# Mutating a minibinder against myelin associated glycoprotein

Target, myelin associated glycoprotein: MIFLTALPLFWIMIAASRGGHWGAWMPSSISAFEGTCVSIPCRFDFPDELRPAVVHGVWYFNSPYPKNYPPVVFKSRTQVVHESFQGRSRLLGDLGLRNCTLLLSNLSPELGGKYYFRGDLGGYNQYTFSEHSVLDIIK

Starting binder: MSDEEKEYELPNGFKLVIEGDFLFLYATNPHHAPPPKLHLFAIYKLKETVSDEKIVKVVKEFVEKNPYPGAEEIAEFLRENGINVEIII

Co-folded model of the target and the binder:
């Protein structure tokens, strides 16, 4: 490995970028069979200087924007979710480790759609990411 | 008004959308990268009917004086002003 020394500069640039802003990463689309389980792999980031004591998160179904009440898929603060997701969602990731991986169980066609994540460090430091996963449920 | 939802521009980069019993609060986060854009900050559900005018006045007053408010702080201020809400997110 002749050029491992070039990696430190690359790591510094990536770390500075991730440490300076909010970001999320997840598959743009996922397919799963009806009646099965699926996970949405998910990572997120926030400015390191915020140093939250506890990291909370929320998953939303369809759209975070108005016209209809947005179904809550998972919410760490209250554990209250929309009727359609009760008993069907669990966070696999550790939010304190910037892991937002979601498990959906007992899939049915009405769960097909867009899934969005929101980071919640408390107070002003709450952010709904525009990145989303489209879940396509195959009969 | 002739539509089902109303949008209100508020100080310090906030926007409020009122649709039925739901208050959708949007904000521009200065820590956002790429360039700052409007994002959903909080959703509140009214526990009783309240005029849009009163809701807008109270929220505007708070964010005008508190440019970096917490979603919970806004809910508490709403309640102190007789506007009972549940925080959805």
């Amino acid at each position: 490995m002749i050029f491992l020394t070039a990696l430190p500069l690359f790591w510094i640039m990536i770390a500075a970028s991730r440490g300076g802003h909010w970001g999320a990463w997840m598959p743009s689309s996922i397919s799963a069979f009806e009646g099965t389980c699926v996970s949405i792999p998910c990572r997120f980031d926030f400015p390191d200087e915020l140093r939250p004591a506890v990291v909370h998160g929320v998953w939303y179904f369809n759209s975070p924007y108005p016209k209809n009440y947005p179904p809550v898929v998972f919410k760490s603060r209250t554990q209250v979710v929309h009727e359609s997701f009760q008993g069907r969602s669990r966070l696999l990731g550790d939010l304190g480790l910037r892991n937002c991986t979601l498990l959906l169980s007992n899939l049915s066609p009405e769960l097909g759609g867009k899934y969005y994540f929101r980071g919640d460090l408390g107070g002003y430091n709450q952010y709904t990411f525009s990145e989303h996963s489209v879940l396509d449920i195959i009969k | 008004m002739s539509d089902e939802e109303k949008e209100y521009e508020l100080p310090n980069g906030f926007k409020l959308v009122i649709e039925g019993d739901f208050l959708f609060l949007y904000a521009t986060n200065p820590h956002h990268a790429p360039p700052p854009k409007l994002h959903l900050f909080a959703i509140y559900k009214l526990k009783e009917t309240v005029s849009d005018e009163k809701i807008v006045k109270v929220v505007k007053e708070f964010v005008e004086k508190n440019p970096y408010p917490g979603a919970e702080e806004i809910a508490e201020f709403l309640r102190e002003n007789g506007i009972n809400v549940e925080i959805i997110i």

All structures and binding effects described here were predicted by computation, not measured in a laboratory.

## Phe41→Trp/Ile89→Phe

The first variant enlarged two binder residues, Phe41 in strand 4 and Ile89 in strand 5. Neither had assignable contacts, because the starting design could not be placed reliably on the target. The result was a predicted loss, and the starting design remained the current lead. The variant's placement was also uncertain, leaving no structural explanation.

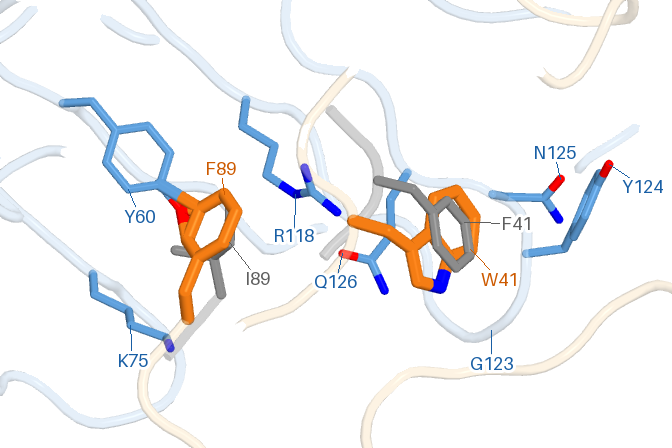
Phe41→Trp/Ile89→Phe with target residues including Tyr60, Arg118 and Tyr124; in close-ups, old side chains are gray, new ones orange and target residues blue. Only one of the repeated predictions is pictured each time, with dashes for its possible hydrogen bonds; some don't hold up in repeat predictions, and the text doesn't count them.

## Pro30→Lys/Phe41→Val

Next, the binder's loop residue Pro30 became a flexible, charged lysine, and Phe41 shrank to valine, again with no known contacts to start from. Predicted binding was reduced, and both mutations were dropped. With still no dependable picture of the complex, neither could be singled out.

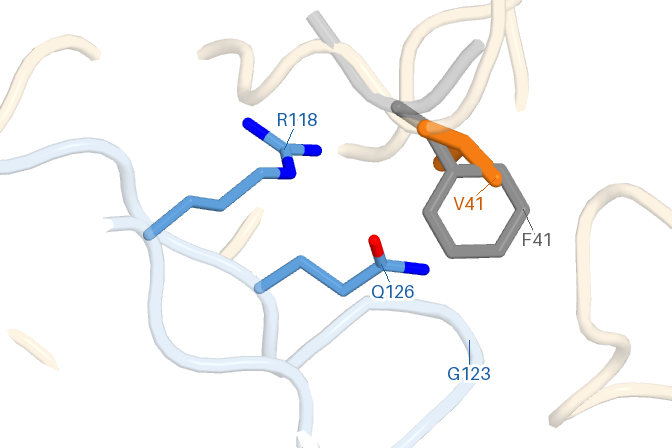
Phe41→Val with target Arg118, Gly123 and Gln126, the old binder overlaid on the new pose.

## Ala71→Thr

Ala71, in helix 2 of the still unplaced binder, became threonine. This variant was more likely to bind, by the model, and became the current lead. The complex now had a credible arrangement, in which Thr71 hydrogen-bonded to target Gln126. Threonine offers a hydroxyl that alanine lacks, and pairing it with the glutamine's amide may have helped settle the binder.

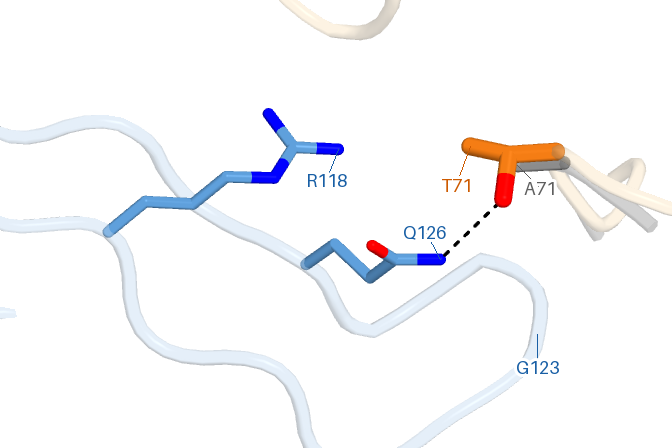
Ala71→Thr with target Arg118, Gly123 and Gln126.

## Pro69→Lys

Lysine replaced the binder's Pro69, a loop residue resting against target Tyr124. The mutation brought a predicted loss and was discarded. The binder could no longer be positioned with confidence. Proline both stiffens a loop and sits well against aromatic rings, and lysine probably served neither purpose as well.

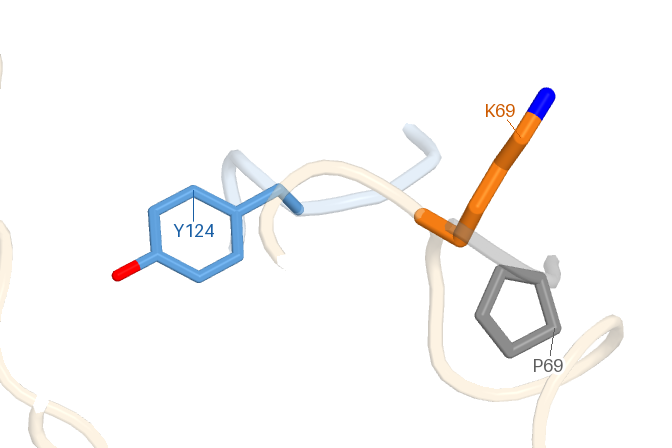
Pro69→Lys with target Tyr124.

## His32→Ala/Thr71→Leu

The binder's loop residue His32, which only grazed target Tyr127, became alanine, while Thr71, hydrogen-bonded to target Gln126, became leucine. Predicted binding fell, so the current lead stood. Ala32 lay against Tyr127, and Leu71 touched Gln126 without bonding to it. The missing hydrogen bond was a plausible cause, though this variant did not separate the two mutations.

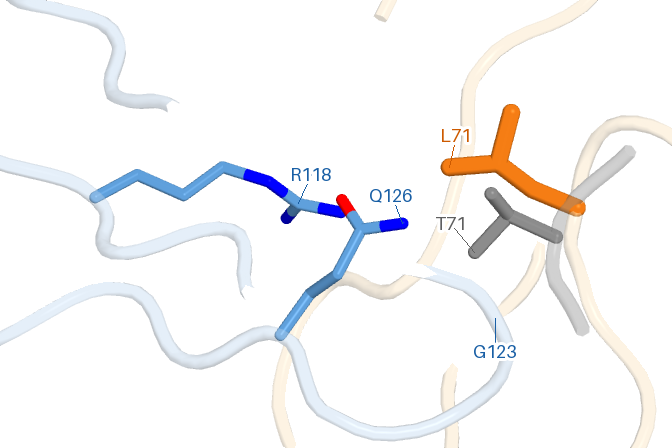
Thr71→Leu with target Arg118, Gly123 and Gln126.

## Tyr68→Lys/Ile88→Tyr

Lysine replaced the binder's loop residue Tyr68, which leaned on target Tyr124. In strand 5, tyrosine replaced Ile88, which contacted target Tyr69 and made a backbone hydrogen bond to target Lys75. The pair gave a predicted gain and was carried forward.

Lys68 still met Tyr124, as a lysine's long hydrocarbon stem can. Tyr88 kept the isoleucine's contacts, reached target Pro70 and Val72, and hydrogen-bonded to the Pro70 backbone. That broader footprint may have helped, but neither mutation was tested alone.

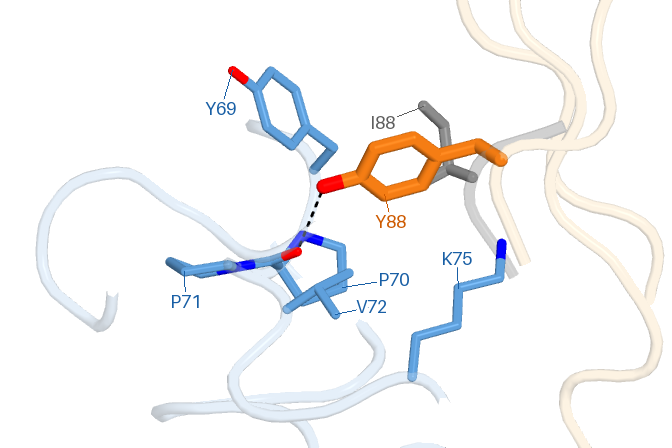
Ile88→Tyr with target Tyr69, Pro70, Val72 and Lys75.

## Thr71→Leu

Leucine was now tried by itself at binder position 71, where threonine hydrogen-bonded to target Gln126 and shared a backbone hydrogen bond with target Gly123. The model rated the variant less likely to bind, and threonine stayed. Leu71 lay against Gln126 but made neither bond. This cleaner comparison suggested that the site preferred a small polar partner to extra hydrophobic bulk.

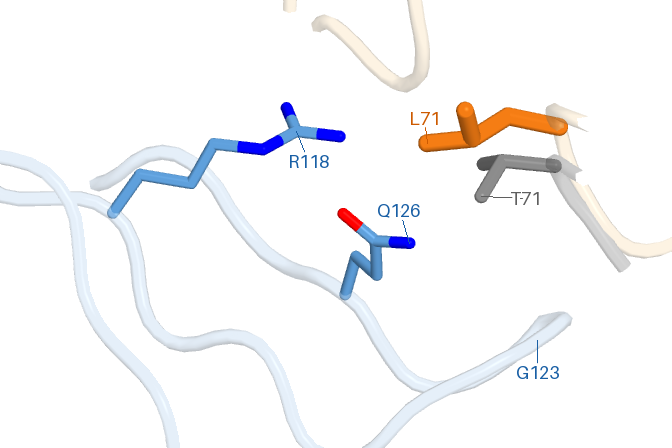
Thr71→Leu beside target Arg118, Gly123 and Gln126.

## Asn29→Pro

The binder's loop residue Asn29, which touched and hydrogen-bonded to target Tyr124, became proline. Predicted binding improved, and Pro29 joined the current lead.

The proline itself only brushed target Tyr124 and Tyr127. Elsewhere, binder Thr28 gained hydrogen bonds to Tyr124, and binder Phe24 met target Tyr69. In exchange, binder His32 left Tyr127, and backbone bonds from binder Leu40 to target Thr128 and from binder Thr71 to target Gly123 disappeared. Proline probably acted by shaping the loop and repositioning its neighbors, a reason to look beyond the mutated residue.

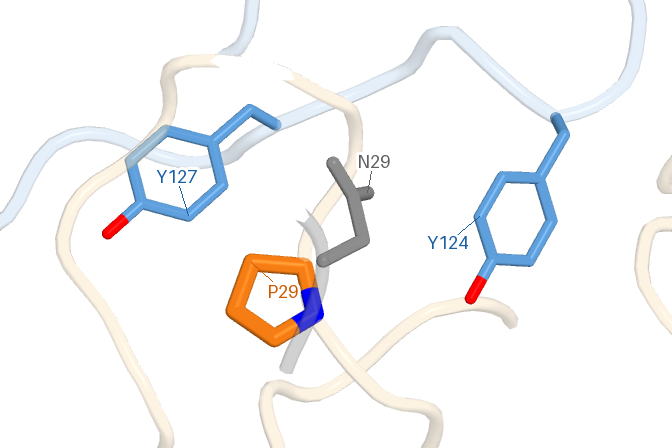
Asn29→Pro with target Tyr124 and Tyr127.

## Glu19→Asp/Pro35→Arg

In the binder's strand 2, Glu19, which contacted target Asn68, was shortened to aspartate. Its loop residue Pro35, with no lasting target contact, became arginine. A predicted loss followed, and neither was kept. Asp19 only skimmed target Lys67, and Arg35 found no stable partner. Either the shorter reach or a looser loop could have been responsible.

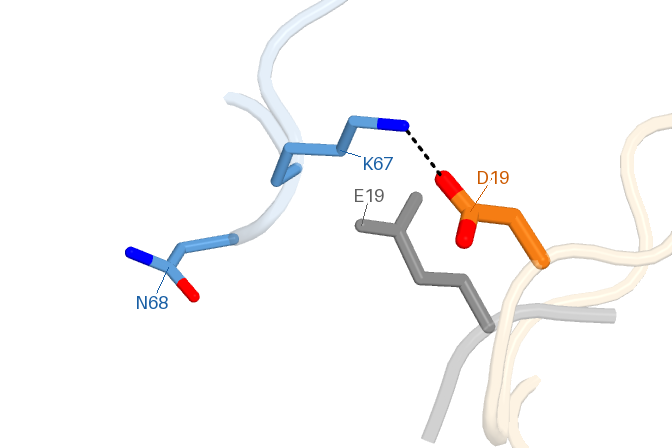
Glu19→Asp with target Lys67 and Asn68.

## Pro29→Val/His32→Leu

Valine replaced binder Pro29, which lightly touched target Tyr124 and Tyr127. Leucine replaced His32 in the same loop, which by now lay against target His21 and Pro47 and paired its backbone with that of target Trp22. Predicted binding was reduced, leaving the current lead in place.

Val29 settled against Tyr127 and binder Thr71 regained its bond to target Gly123, but Leu32 had no consistent contact. Binder Thr28 also lost its bonds to Tyr124, and binder Pro30 left Trp22. The two mutations together seemed to loosen the loop's hold, despite their hydrophobic side chains.

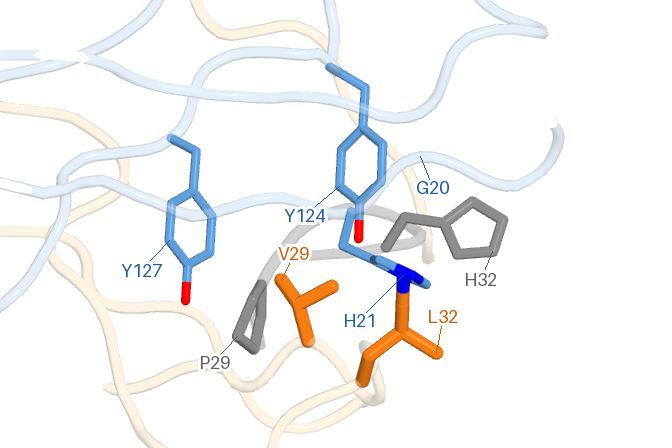
Pro29→Val/His32→Leu with target Gly20, His21, Tyr124 and Tyr127, the old binder overlaid on the new pose.

## Ala27→Lys/His31→Asp

The binder's Ala27, in strand 3 against target Tyr124, became lysine. Its loop residue His31, which made a backbone hydrogen bond to target Trp22, became aspartate. The predicted gain was large, and this variant became the current lead.

The binder shifted on the target. Lys27 hydrogen-bonded to Tyr124 and lay along both it and target Tyr127. Binder Pro29 now pressed on Trp22 and Tyr127, and Pro30 on Tyr124, while binder Phe22 and Phe24 left target Tyr69 and binder Thr28 lost its backbone bond to Tyr124. Asp31 bonded backbone to backbone with Trp22, although it sat near the like charge of target Glu49. Lysine's long stem and polar tip plausibly suited the tyrosines, but the credit could not be divided between the mutations.

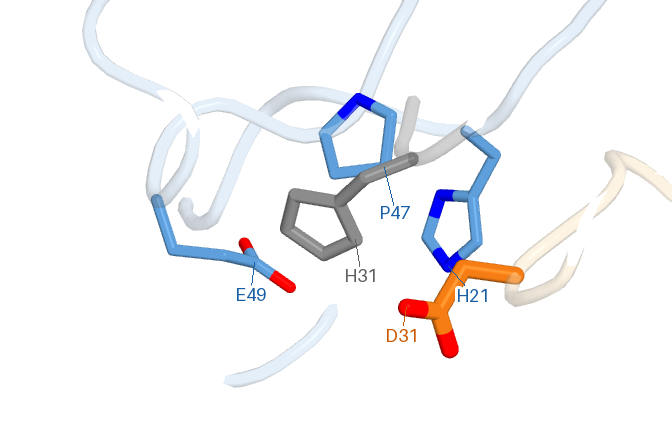
His31→Asp with target His21, Pro47 and Glu49, the old binder overlaid on the new pose.

## Lys27→Glu

This mutation reversed the charge of binder Lys27, which spanned target Tyr124 and Tyr127 and hydrogen-bonded to the former. By the model, the variant was far less likely to bind, so lysine was retained.

Glu27 still bonded to Tyr124 but no longer lay against either ring. The binder moved, and its Pro29 and Pro30 lost their aromatic partners. New contacts from binder Phe22, His39 and Ile43 evidently did not compensate. A hydrogen bond alone thus seemed insufficient here; lysine's length, its positive charge or both probably mattered.

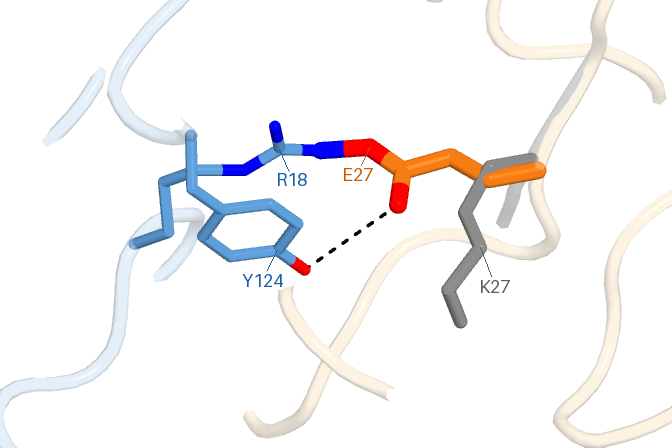
Lys27→Glu with target Arg18 and Tyr124, the old binder overlaid on the new pose.

## Phe24→Tyr/Pro29→His

Binder Phe24, in strand 3 and now without a regular target partner, became tyrosine. Pro29, seated against target Trp22 and Tyr127, became histidine. Predicted binding dropped sharply, and the pair was rejected.

Tyr24 reached target Pro66, and His29 kept the proline's partners while adding a hydrogen bond to Trp22. However, binder Lys27 switched its hydrogen bond to the backbone of target Tyr124, binder Pro30 left that tyrosine, and binder Phe41 left Tyr127. Losing proline's rigidity may have disturbed these surrounding contacts, though Tyr24 could have contributed.

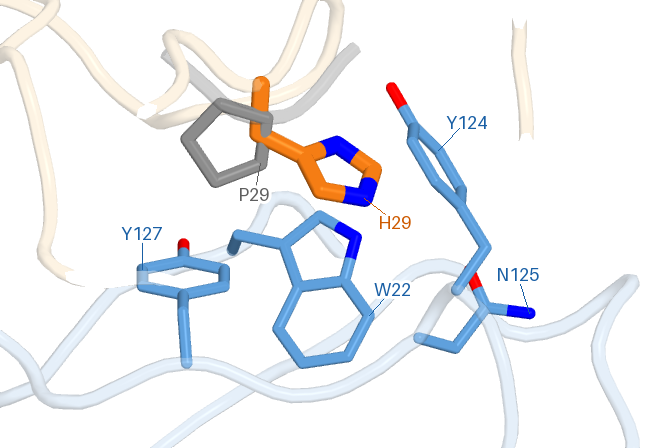
Pro29→His with target Trp22, Tyr124, Asn125 and Tyr127.

## Leu40→Tyr

Tyrosine replaced Leu40 in the binder's strand 4. The leucine rested on target Thr128, once more shared a backbone hydrogen bond with it, and made another to target Arg118. The outcome was a large predicted loss, and leucine stayed.

Tyr40 kept the Arg118 bond and reached target Tyr60 but lost Thr128. The binder shifted, gaining contacts at target Tyr69 and Val72 while its Lys27 and Pro29 gave up interactions with target Tyr124, Tyr127 and Trp22. The larger ring probably did not fit the leucine's space.

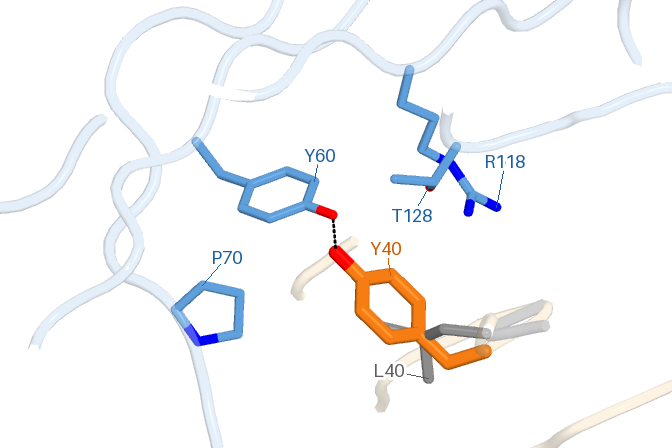
Leu40→Tyr with target Tyr60, Pro70, Arg118 and Thr128, the old binder overlaid on the new pose.

## Tyr88→Phe

This variant removed the hydroxyl from binder Tyr88, which at this stage contacted only target Tyr69. Predicted binding was essentially unchanged, and the current lead kept tyrosine. Phe88 touched target Asn68 and Tyr69, and binder His39 gained a hydrogen bond to target Ser130. In this pose, the aromatic ring appeared sufficient.

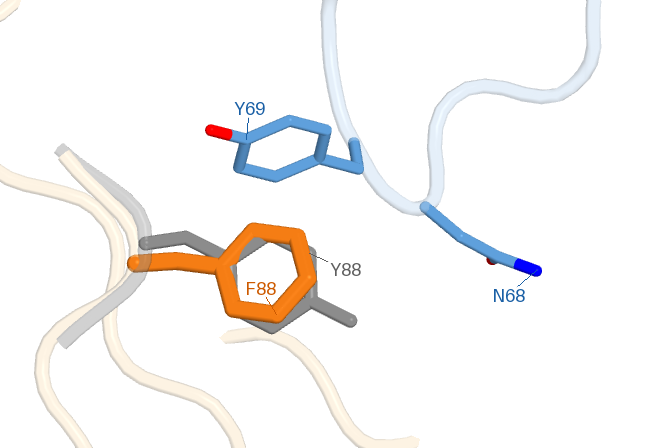
Tyr88→Phe with target Asn68 and Tyr69.

## Phe41→His

Histidine replaced binder Phe41, which nestled among target Tyr124, Gln126 and Tyr127 and made a backbone hydrogen bond to target Arg118. Predicted binding was greatly reduced, and the mutation was dropped.

His41 retained only Arg118 and Tyr124. Binder Lys27 redirected its hydrogen bonding to the target backbone, while binder Pro30 and His32 lost their packing against target Tyr124 and Trp22, respectively. A smaller, more polar ring probably filled this site poorly. The earlier tryptophan and valine variants were consistent with a preference for phenylalanine, though each carried a second mutation and lacked a reliable pose.

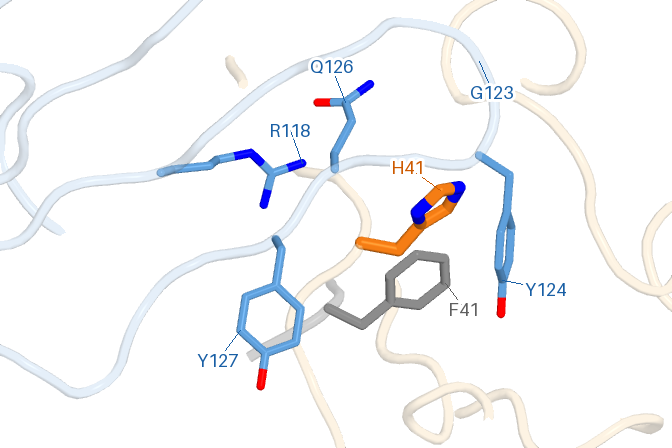
Phe41→His with target Arg118, Tyr124, Gln126 and Tyr127.

## Phe22→Tyr/Asp31→Glu

Binder Phe22, in strand 3 with no persistent target contact, became tyrosine. Asp31, backbone-bonded to target Trp22 and close to target Glu49, was lengthened to glutamate. The variant was much less likely to bind, by the model, and was not kept.

Tyr22 met target Tyr69, but Glu31 lost the backbone bond and merely grazed target Trp22 and Pro47. As the binder shifted, its Pro30 took over Trp22 and target Tyr127 from Pro29, and its Lys27 left Tyr127. The shorter aspartate may have better supported the loop's shape, although the effect of Tyr22 was not separated.

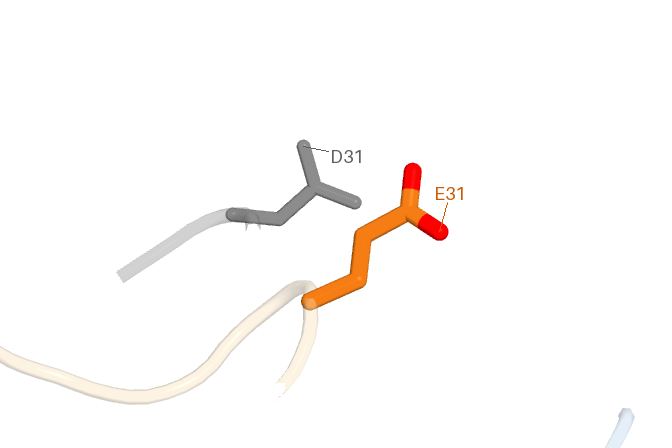
Asp31→Glu, the old binder overlaid on the new pose, with no target residue near enough to draw.

## The final design

The best design carried Ala27→Lys/Asn29→Pro/His31→Asp/Tyr68→Lys/Ala71→Thr/Ile88→Tyr. It showed a large predicted gain over the start and had a confidently modelled interface.

Final binder: MSDEEKEYELPNGFKLVIEGDFLFLYKTPPDHAPPPKLHLFAIYKLKETVSDEKIVKVVKEFVEKNPKPGTEEIAEFLRENGINVEIYI

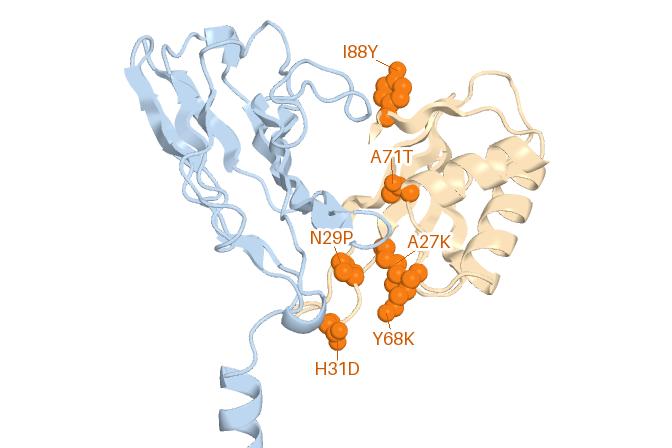
The whole final complex, with the target pale blue, the binder pale orange and side chains that differ from the start as orange spheres.

## What this target wants from a binder

The predictions favored close packing on the target's aromatic Trp22, Tyr124 and Tyr127. On the binder, that meant a long, positive lysine at 27, phenylalanine at 41 and rigid prolines at 29, 30 and 69, with Lys68 also against Tyr124. Binder Asp31, His32 and Ala33 held target Trp22 through hydrogen bonds to its backbone, so loop shape probably mattered as much as side-chain chemistry.

Around this center, the model favored leucine at binder position 40 against target Thr128, a small hydrogen-bonding threonine at 71 for target Gln126, and either tyrosine or phenylalanine at 88 for target Tyr69. The interface also included binder Lys37 in a salt bridge with target Glu131, binder His39 against target Tyr127 and Phe129, and binder Ile89 against target Arg118, though none of these was tested individually.

Single mutations argued against glutamate at binder position 27, tyrosine at 40, histidine at 41, lysine at 69 and leucine at 71. Paired mutations suggested, less firmly, leaving the final loop from 29 to 32 intact. In the predictions, new contacts elsewhere did not make up for loosening the binder's hold on the target's aromatic center.